Side-chain replacements in a minibinder against a DNA ligase domain

The binder covered a surface of the ATP-dependent DNA ligase N-terminal domain protein where strands bearing leucine and isoleucine lay among loops rich in arginine and lysine.

Target sequence: MPRFVVQEHHARRLHWDLRLEMDNVLKSWALPKGVPEKRGVKRLAIETEDHDLSYIDFEGRIPEGMYGAGEVKIWDSGEYELLERTENKIKFLAKGRKMNGEYVLIKTKVGWLLMKA

Starting binder sequence: GIVELSDEVEFEADDNDDVIDKLDKYADKYEKKAKKIVKKKPKGDFFVEFNVKYTIKFKKDPSKKLIVKAKYYLFADSNTGDDDALAHYTVEN

In silico complex, binder last:
């Protein structure tokens, strides 16, 4: 069963990174306000570059002098079930401690929205 | 609704840390511009995307030039009045 992680990134601007094991990479989205806590909440999700699968367990400091410098901590992790996938939609059942239940990523012309179903 | 805008900016920097500091200040500027655009729109969810190309020259090494492309996103939720904002950067060689 594929895994997910949500990494909390204490950079110049606090954000979270959602990563899903998919297509032999970590498909990744930056979440400036993190994972939605309630149904009906829409959170901006910006797709970022794929990461190697090994990055899923990363915690530590990204050095100064690099954009994105700061502390990375795992906010949540677990397995997920893929429920639906199209070019513009990813629906999944997350099995984390904090991120649990059905979530959907919807692609717009500009960015994605993450919502709890 | 969706609003897409573009800009080009040139600036000089002392080093990579100075680049990061200045990009951060520009990010604040573009976030404020995006919020003003959303406030002028009728109620409804809005995405704003600013695409900015930065050309950066280094004071200590005039032969060195850095191109950074930034996308500044804002999503405004009509029901809550809250917004999300994020800057995403790509460095070109």
């Amino acid at each position: 069963m594929p895994r997910f992680v949500v990494q909390e990134h204490h950079a110049r601007r606090l954000h979270w990174d959602l990563r899903l094991e998919m297509d032999n990479v970590l498909k990744s989205w930056a979440l400036p306000k993190g994972v939605p806590e309630k149904r009906g909440v829409k959170r901006l999700a910006i797709e970022t570059e794929d990461h190697d699968l090994s990055y899923i367990d990363f915690e530590g400091r990204i050095p100064e002098g690099m954009y994105g410098a700061g502390e990375v901590k795992i906010w949540d992790s677990g397995e997920y079930e893929l429920l639906e996938r199209t070019e513009n939609k990813i629906k999944f059942l997350a099995k984390g401690r904090k991120m649990n239940g059905e979530y959907v990523l919807i692609k717009t012309k500009v960015g994605w929205l993450l919502m709890k179903a | 609704g969706i609003v897409e805008l573009s800009d080009e900016v040139e600036f000089e920097a002392d080093d990579n840390d100075d680049v990061i500091d200045k990009l951060d200040k520009y990010a604040d500027k573009y976030e404020k511009k995006a919020k003003k655009i959303v406030k002028k729109k009728p109620k409804g969810d809005f995405f704003v995307e600013f695409n900015v190309k930065y050309t950066i020259k280094f004071k200590k090494d005039p032969s060195k030039k850095l191109i950074v492309k930034a996308k500044y996103y804002l999503f405004a939720d009509s029901n809550t009045g809250d917004d999300d904002a994020l800057a995403h950067y790509t460095v070109e060689n």

The 93-residue minibinder met this surface with its strands and one helix. All structures and binding outcomes here were computed rather than measured. Each candidate was made from, and compared with, the best design so far, called the parent.

(1) A27W rendered the binder less sticky toward the target in the prediction. Ala27, on the binder's helix, had only grazed target Arg13. The candidate could not be placed reliably on the target, so crowding by the large indole ring was only an inference.

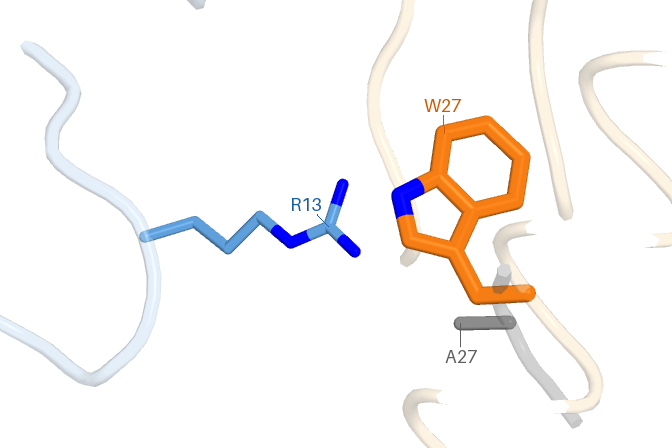
A27W beside target Arg13, with the old side chain gray, the new one orange and the target blue. Each close-up shows one of several predicted models, with close polar atoms joined by dashes; a bond that most other predictions lack is treated as absent in the text.

(2) L86W was predicted to be unfavorable for binding. Leu86, on the binder's fourth strand, had nestled against target Ala30, Pro32 and Ile46. No dependable arrangement emerged with tryptophan, which may have been too large for this nonpolar patch.

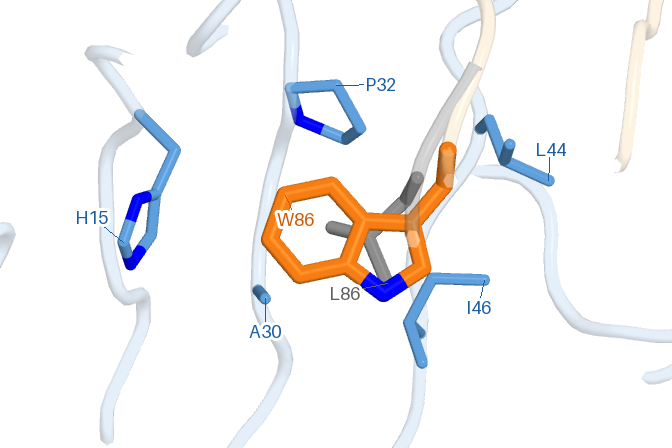
L86W among target His15, Ala30, Pro32, Leu44 and Ile46.

(3) The computed outcome of D84Y was a less stable complex. Asp84, on the same strand, had touched target Lys33 and Leu44, forming a salt bridge with the first and a hydrogen bond to the backbone of the second. Tyrosine's placement was uncertain, but a neutral ring probably could not reproduce these bonds.

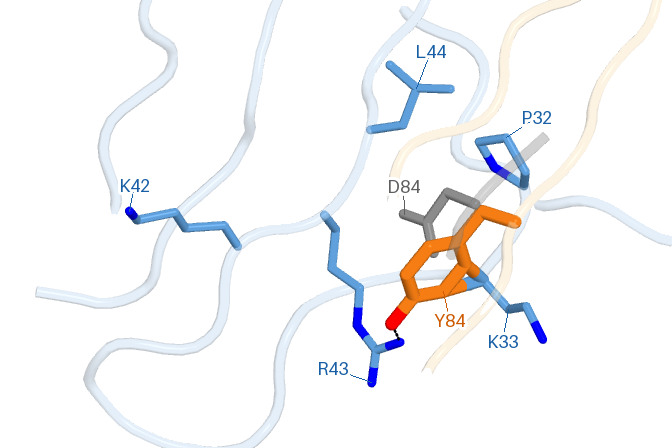
D84Y with target Lys33, Arg43 and Leu44.

(4) Given Y89R, the candidate was expected to fall far short of the parent in binding. Tyr89, on the binder's fourth strand, had rested against target Tyr67. Arginine gave no trustworthy model of the complex; losing the aromatic contact and adding positive charge near a basic surface could both have hurt.

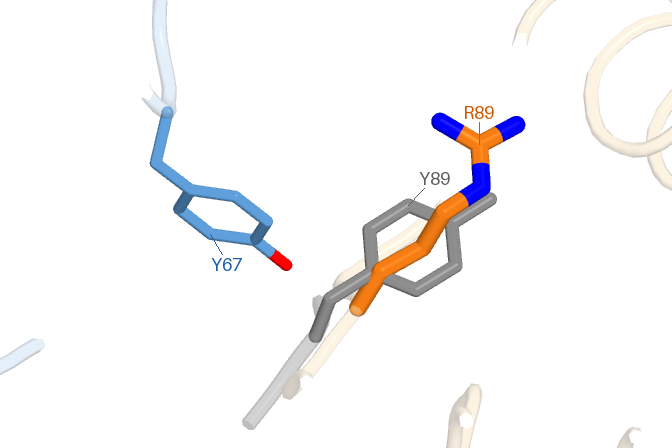
Y89R beside target Tyr67.

(5) Where F47Y was made, predicted affinity dropped sharply. Phe47, on the binder's second strand, had lain among target Leu44, Thr108, Val110, Gly111 and Leu113. The new contacts were unresolved, but burying a hydroxyl without a hydrogen-bond partner is costly and could account for the loss.

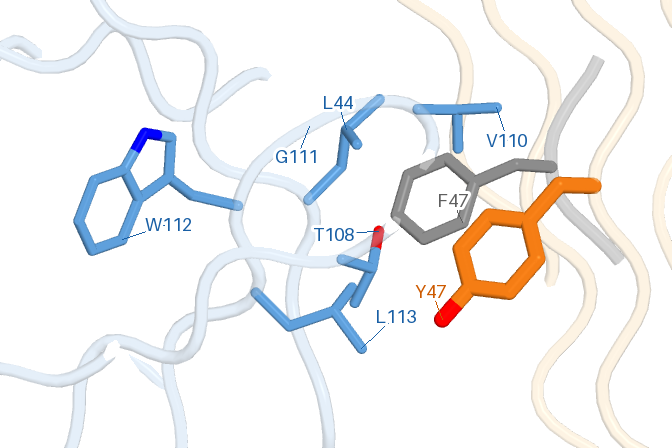
F47Y among target Leu44, Thr108, Val110, Gly111 and Leu113.

(6) E49L made the modelled binder stickier and was carried forward. On the binder's second strand, glutamate and leucine both touched target Val110, but leucine presumably suited that nonpolar neighbor better. Binder Asp77 also gained contact with target Lys42, including a hydrogen bond to its backbone.

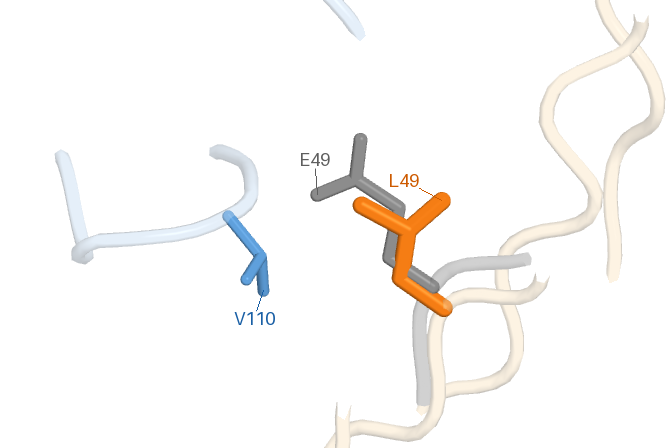
E49L beside target Val110.

(7) D83L was computed to favor binding and joined the parent. This fourth-strand position kept its hydrogen bond to target Lys33, which used the binder's backbone and needed no carboxylate. Binder Asp82 and Asp84 each gained a salt bridge to target Arg43, so the benefit may have come through the neighbors.

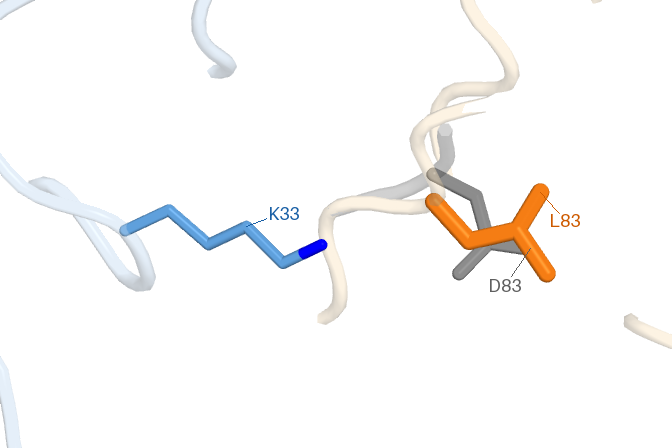
D83L beside target Lys33.

(8) The predicted outcome of T80L was a complex of about the same stability, and the parent was retained. In a binder loop, leucine settled against target Val41, which threonine had only brushed, while binder Ile20 and Val91 reached target Met66. Binder Asp77, however, lost its hold on target Lys42, perhaps cancelling these gains.

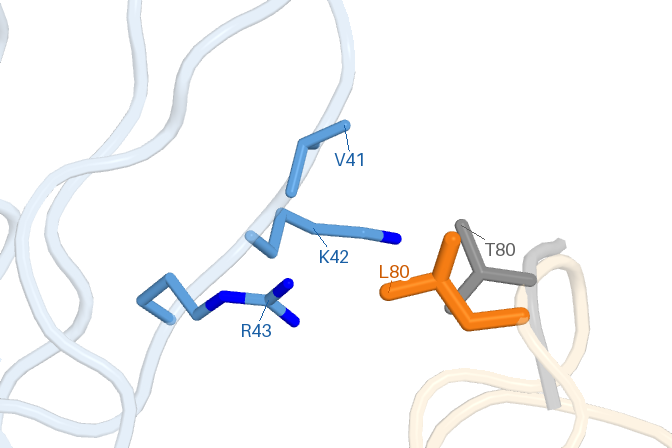
T80L with target Val41, Lys42 and Arg43.

(9) With F47R, the candidate was expected to bind far more weakly than the parent. Binder Phe47 had contacted target Leu44, Thr108, Val110 and Leu113, whereas arginine could not be positioned with confidence. Together with the tyrosine result, this suggested a site intolerant of polar groups.

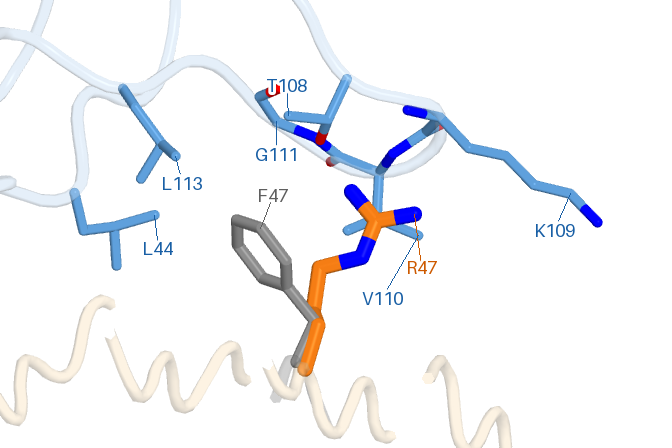
F47R, overlaid on the parent's pose, among target Leu44, Thr108, Val110 and Leu113.

(10) Where D84E was made, computed affinity was roughly preserved, and the parent stood. Like aspartate, glutamate touched target Lys33, Arg43 and Leu44 and bonded to the Leu44 backbone, although the Arg43 salt bridge disappeared. Binder His88 gained contacts with target Thr48 and Glu49, while binder Asp24 lost its backbone hydrogen bond to target Arg13.

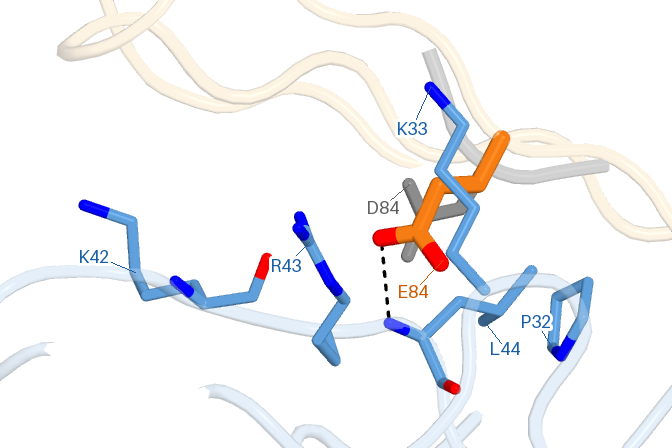
D84E with target Lys33, Arg43 and Leu44.

(11) E92V rendered the binder stickier in the calculation and was kept. Neither glutamate nor valine at this binder loop position made lasting contact with the target, so the contacts did not explain the improvement.

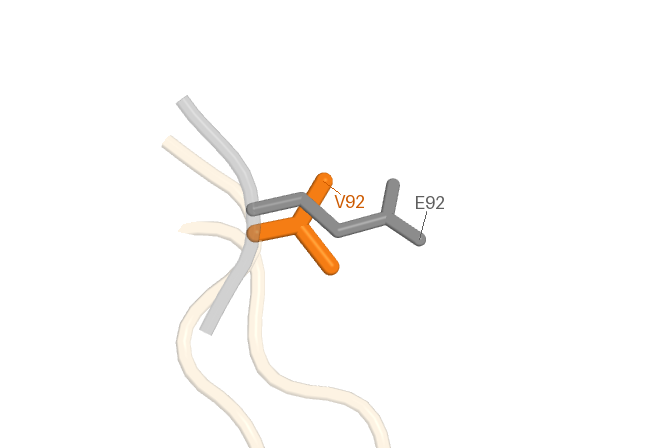
E92V, with no target residue near enough to be drawn.

(12) I20D was predicted to be strongly unfavorable for binding. Ile20, on the binder's helix, had leaned on target Arg12, which aspartate scarcely reached despite its opposite charge. Arginine also has a hydrocarbon stem, and nonpolar packing against it may have been what mattered here. New contacts from binder Ile2 and Tyr73 did not compensate.

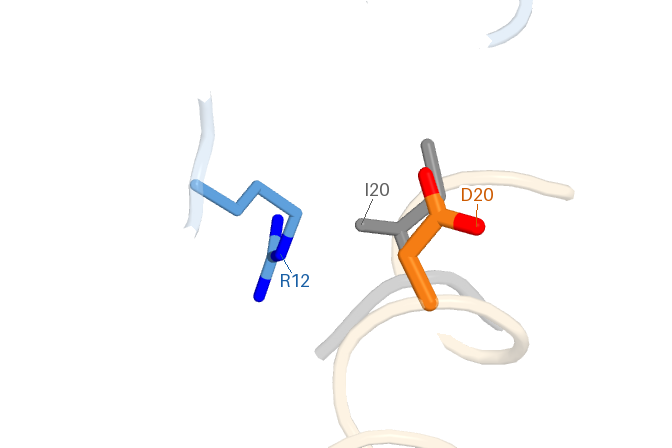
I20D beside target Arg12.

(13) The modelled effect of A87F was to destabilize the complex. Ala87, on the binder's fourth strand, had lightly touched target Tyr67; phenylalanine lay against target Arg13, and binder Ile2 gained contact with target Val110. These added contacts left the loss unexplained.

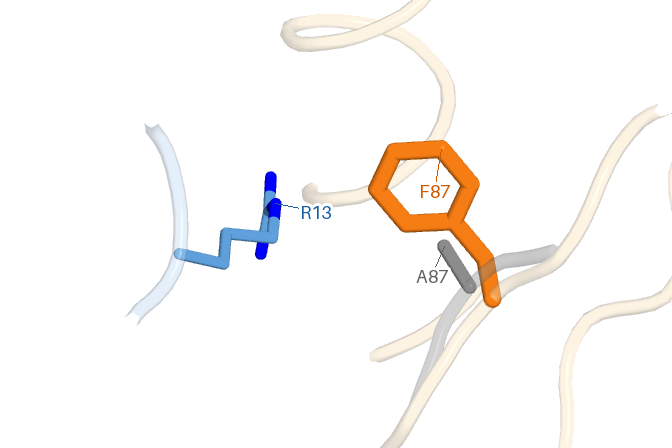
A87F beside target Arg13.

(14) Given A87P, the candidate was expected to surpass the parent in binding, and it became the new parent. Proline exchanged alanine's slight contact with target Tyr67 for packing against target Arg13. Since phenylalanine had also reached Arg13, proline's compact shape or restricted backbone was the likelier advantage. Among other shifts, binder Ile2 and Glu4 met target Val110, and binder Leu86 left target Ala30.

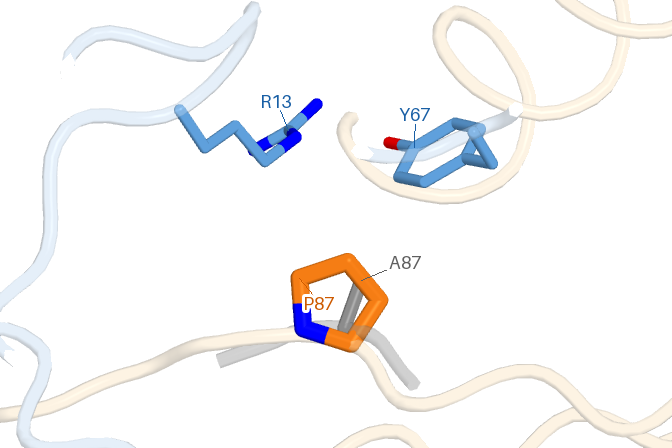
A87P with target Arg13 and Tyr67.

(15) Where D77F was made, predicted affinity held about level, and the replacement was not kept. Asp77, on the binder's third strand, had held target Lys42 through packing, a salt bridge and a hydrogen bond to its backbone. Phenylalanine covered target Val41 and Lys42, apparently an even trade of polar bonds for nonpolar contact.

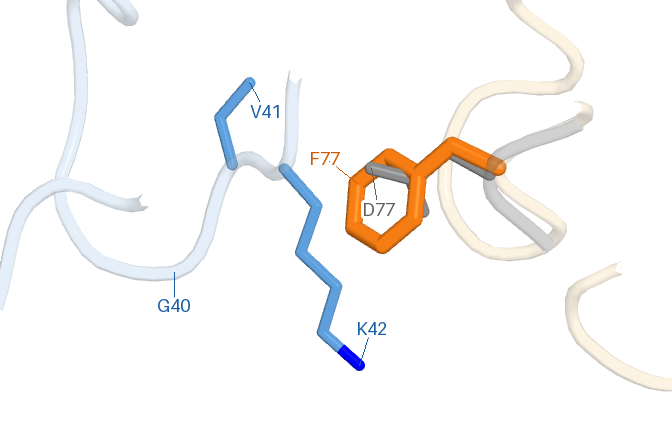
D77F with target Gly40, Val41 and Lys42.

(16) D84L left the modelled binder far less sticky. Leucine still touched target Lys33, Arg43 and Leu44 but could form neither the Arg43 salt bridge nor the bond to the Leu44 backbone. Hydrogen bonds from binder Asp77 and Leu83 to the target vanished too, suggesting that the carboxylate had supported a wider polar network.

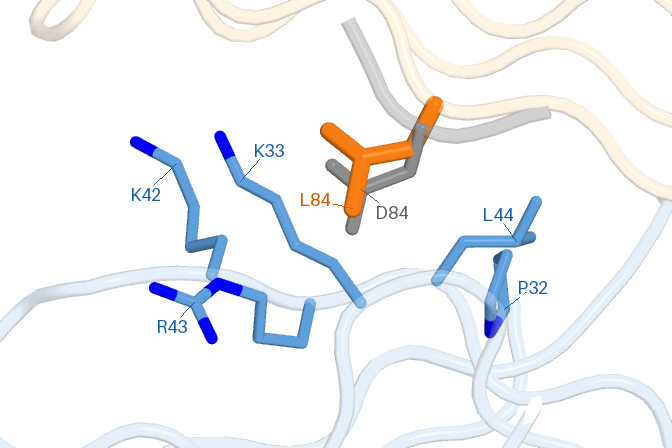
D84L with target Lys33, Lys42, Arg43 and Leu44.

(17) Y73L was computed to be about neutral for binding, so tyrosine stayed. On the binder's third strand, tyrosine had contacted target Leu44 and Ile46, whereas leucine contacted Leu44 and Val110. Binder Phe47 lost some packing, yet either side chain seemed adequate for this nonpolar surface.

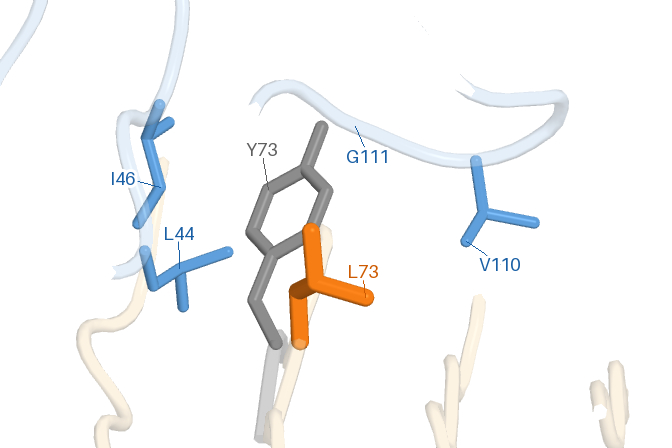
Y73L among target Leu44, Ile46, Val110 and Gly111.

(18) The predicted outcome of D84S was a less stable complex. Serine kept only the packing against target Leu44, and binder Leu83 lost its backbone bond to target Lys33. Of the replacements for binder Asp84, only glutamate matched its parent, which pointed to a need for a carboxylate able to reach the target's Leu44 backbone.

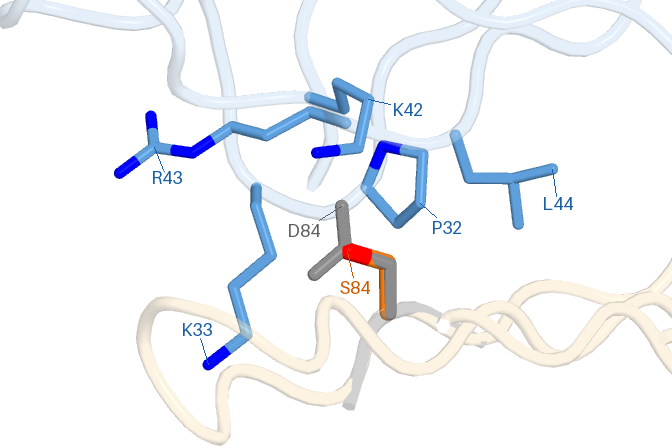
D84S with target Lys33, Arg43 and Leu44.

The best design overall was candidate 14, which carried E49L, D83L, E92V and A87P. It was predicted to bind far better than the start, and its interface was modelled with confidence.

Final binder sequence: GIVELSDEVEFEADDNDDVIDKLDKYADKYEKKAKKIVKKKPKGDFFVLFNVKYTIKFKKDPSKKLIVKAKYYLFADSNTGDLDALPHYTVVN

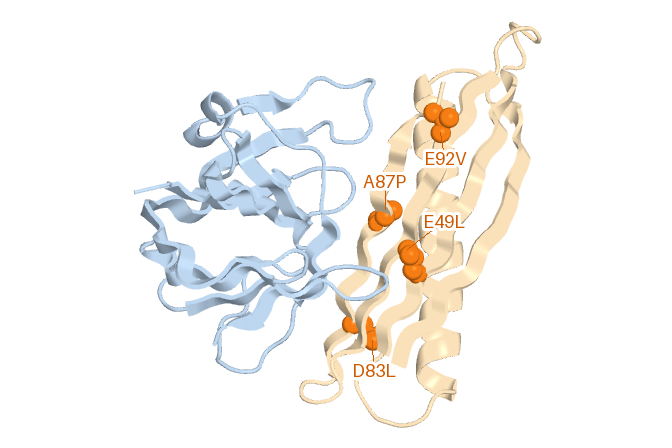
The final complex, with the target pale blue, the binder pale orange and side chains that differ from the start as orange spheres.

The predictions favored a binder that matched the target's nonpolar patches closely: Phe47 against target Leu44, Val110 and Leu113, Leu49 against target Val110, Leu86 against target Pro32 and Ile46, and Tyr89 against target Tyr67. They also favored a carboxylate at binder position 84, a nonpolar side chain at 20 and proline at 87. Leucine at 83 and valine at 92 helped, perhaps indirectly, while positions 73, 77 and 80 tolerated the replacements tried. Binder Asp21, Asp24, Asp28 and Glu31 paired with target Arg12 or Arg13, although their contribution was not tested.

The predictions disfavored large aromatic rings at binder positions 27, 84, 86 and 87, polar groups at 47, aspartate at 20, arginine at 89 and loss of the acid at 84. Even on this basic surface, negative charge appeared useful only where it could reach a suitable partner.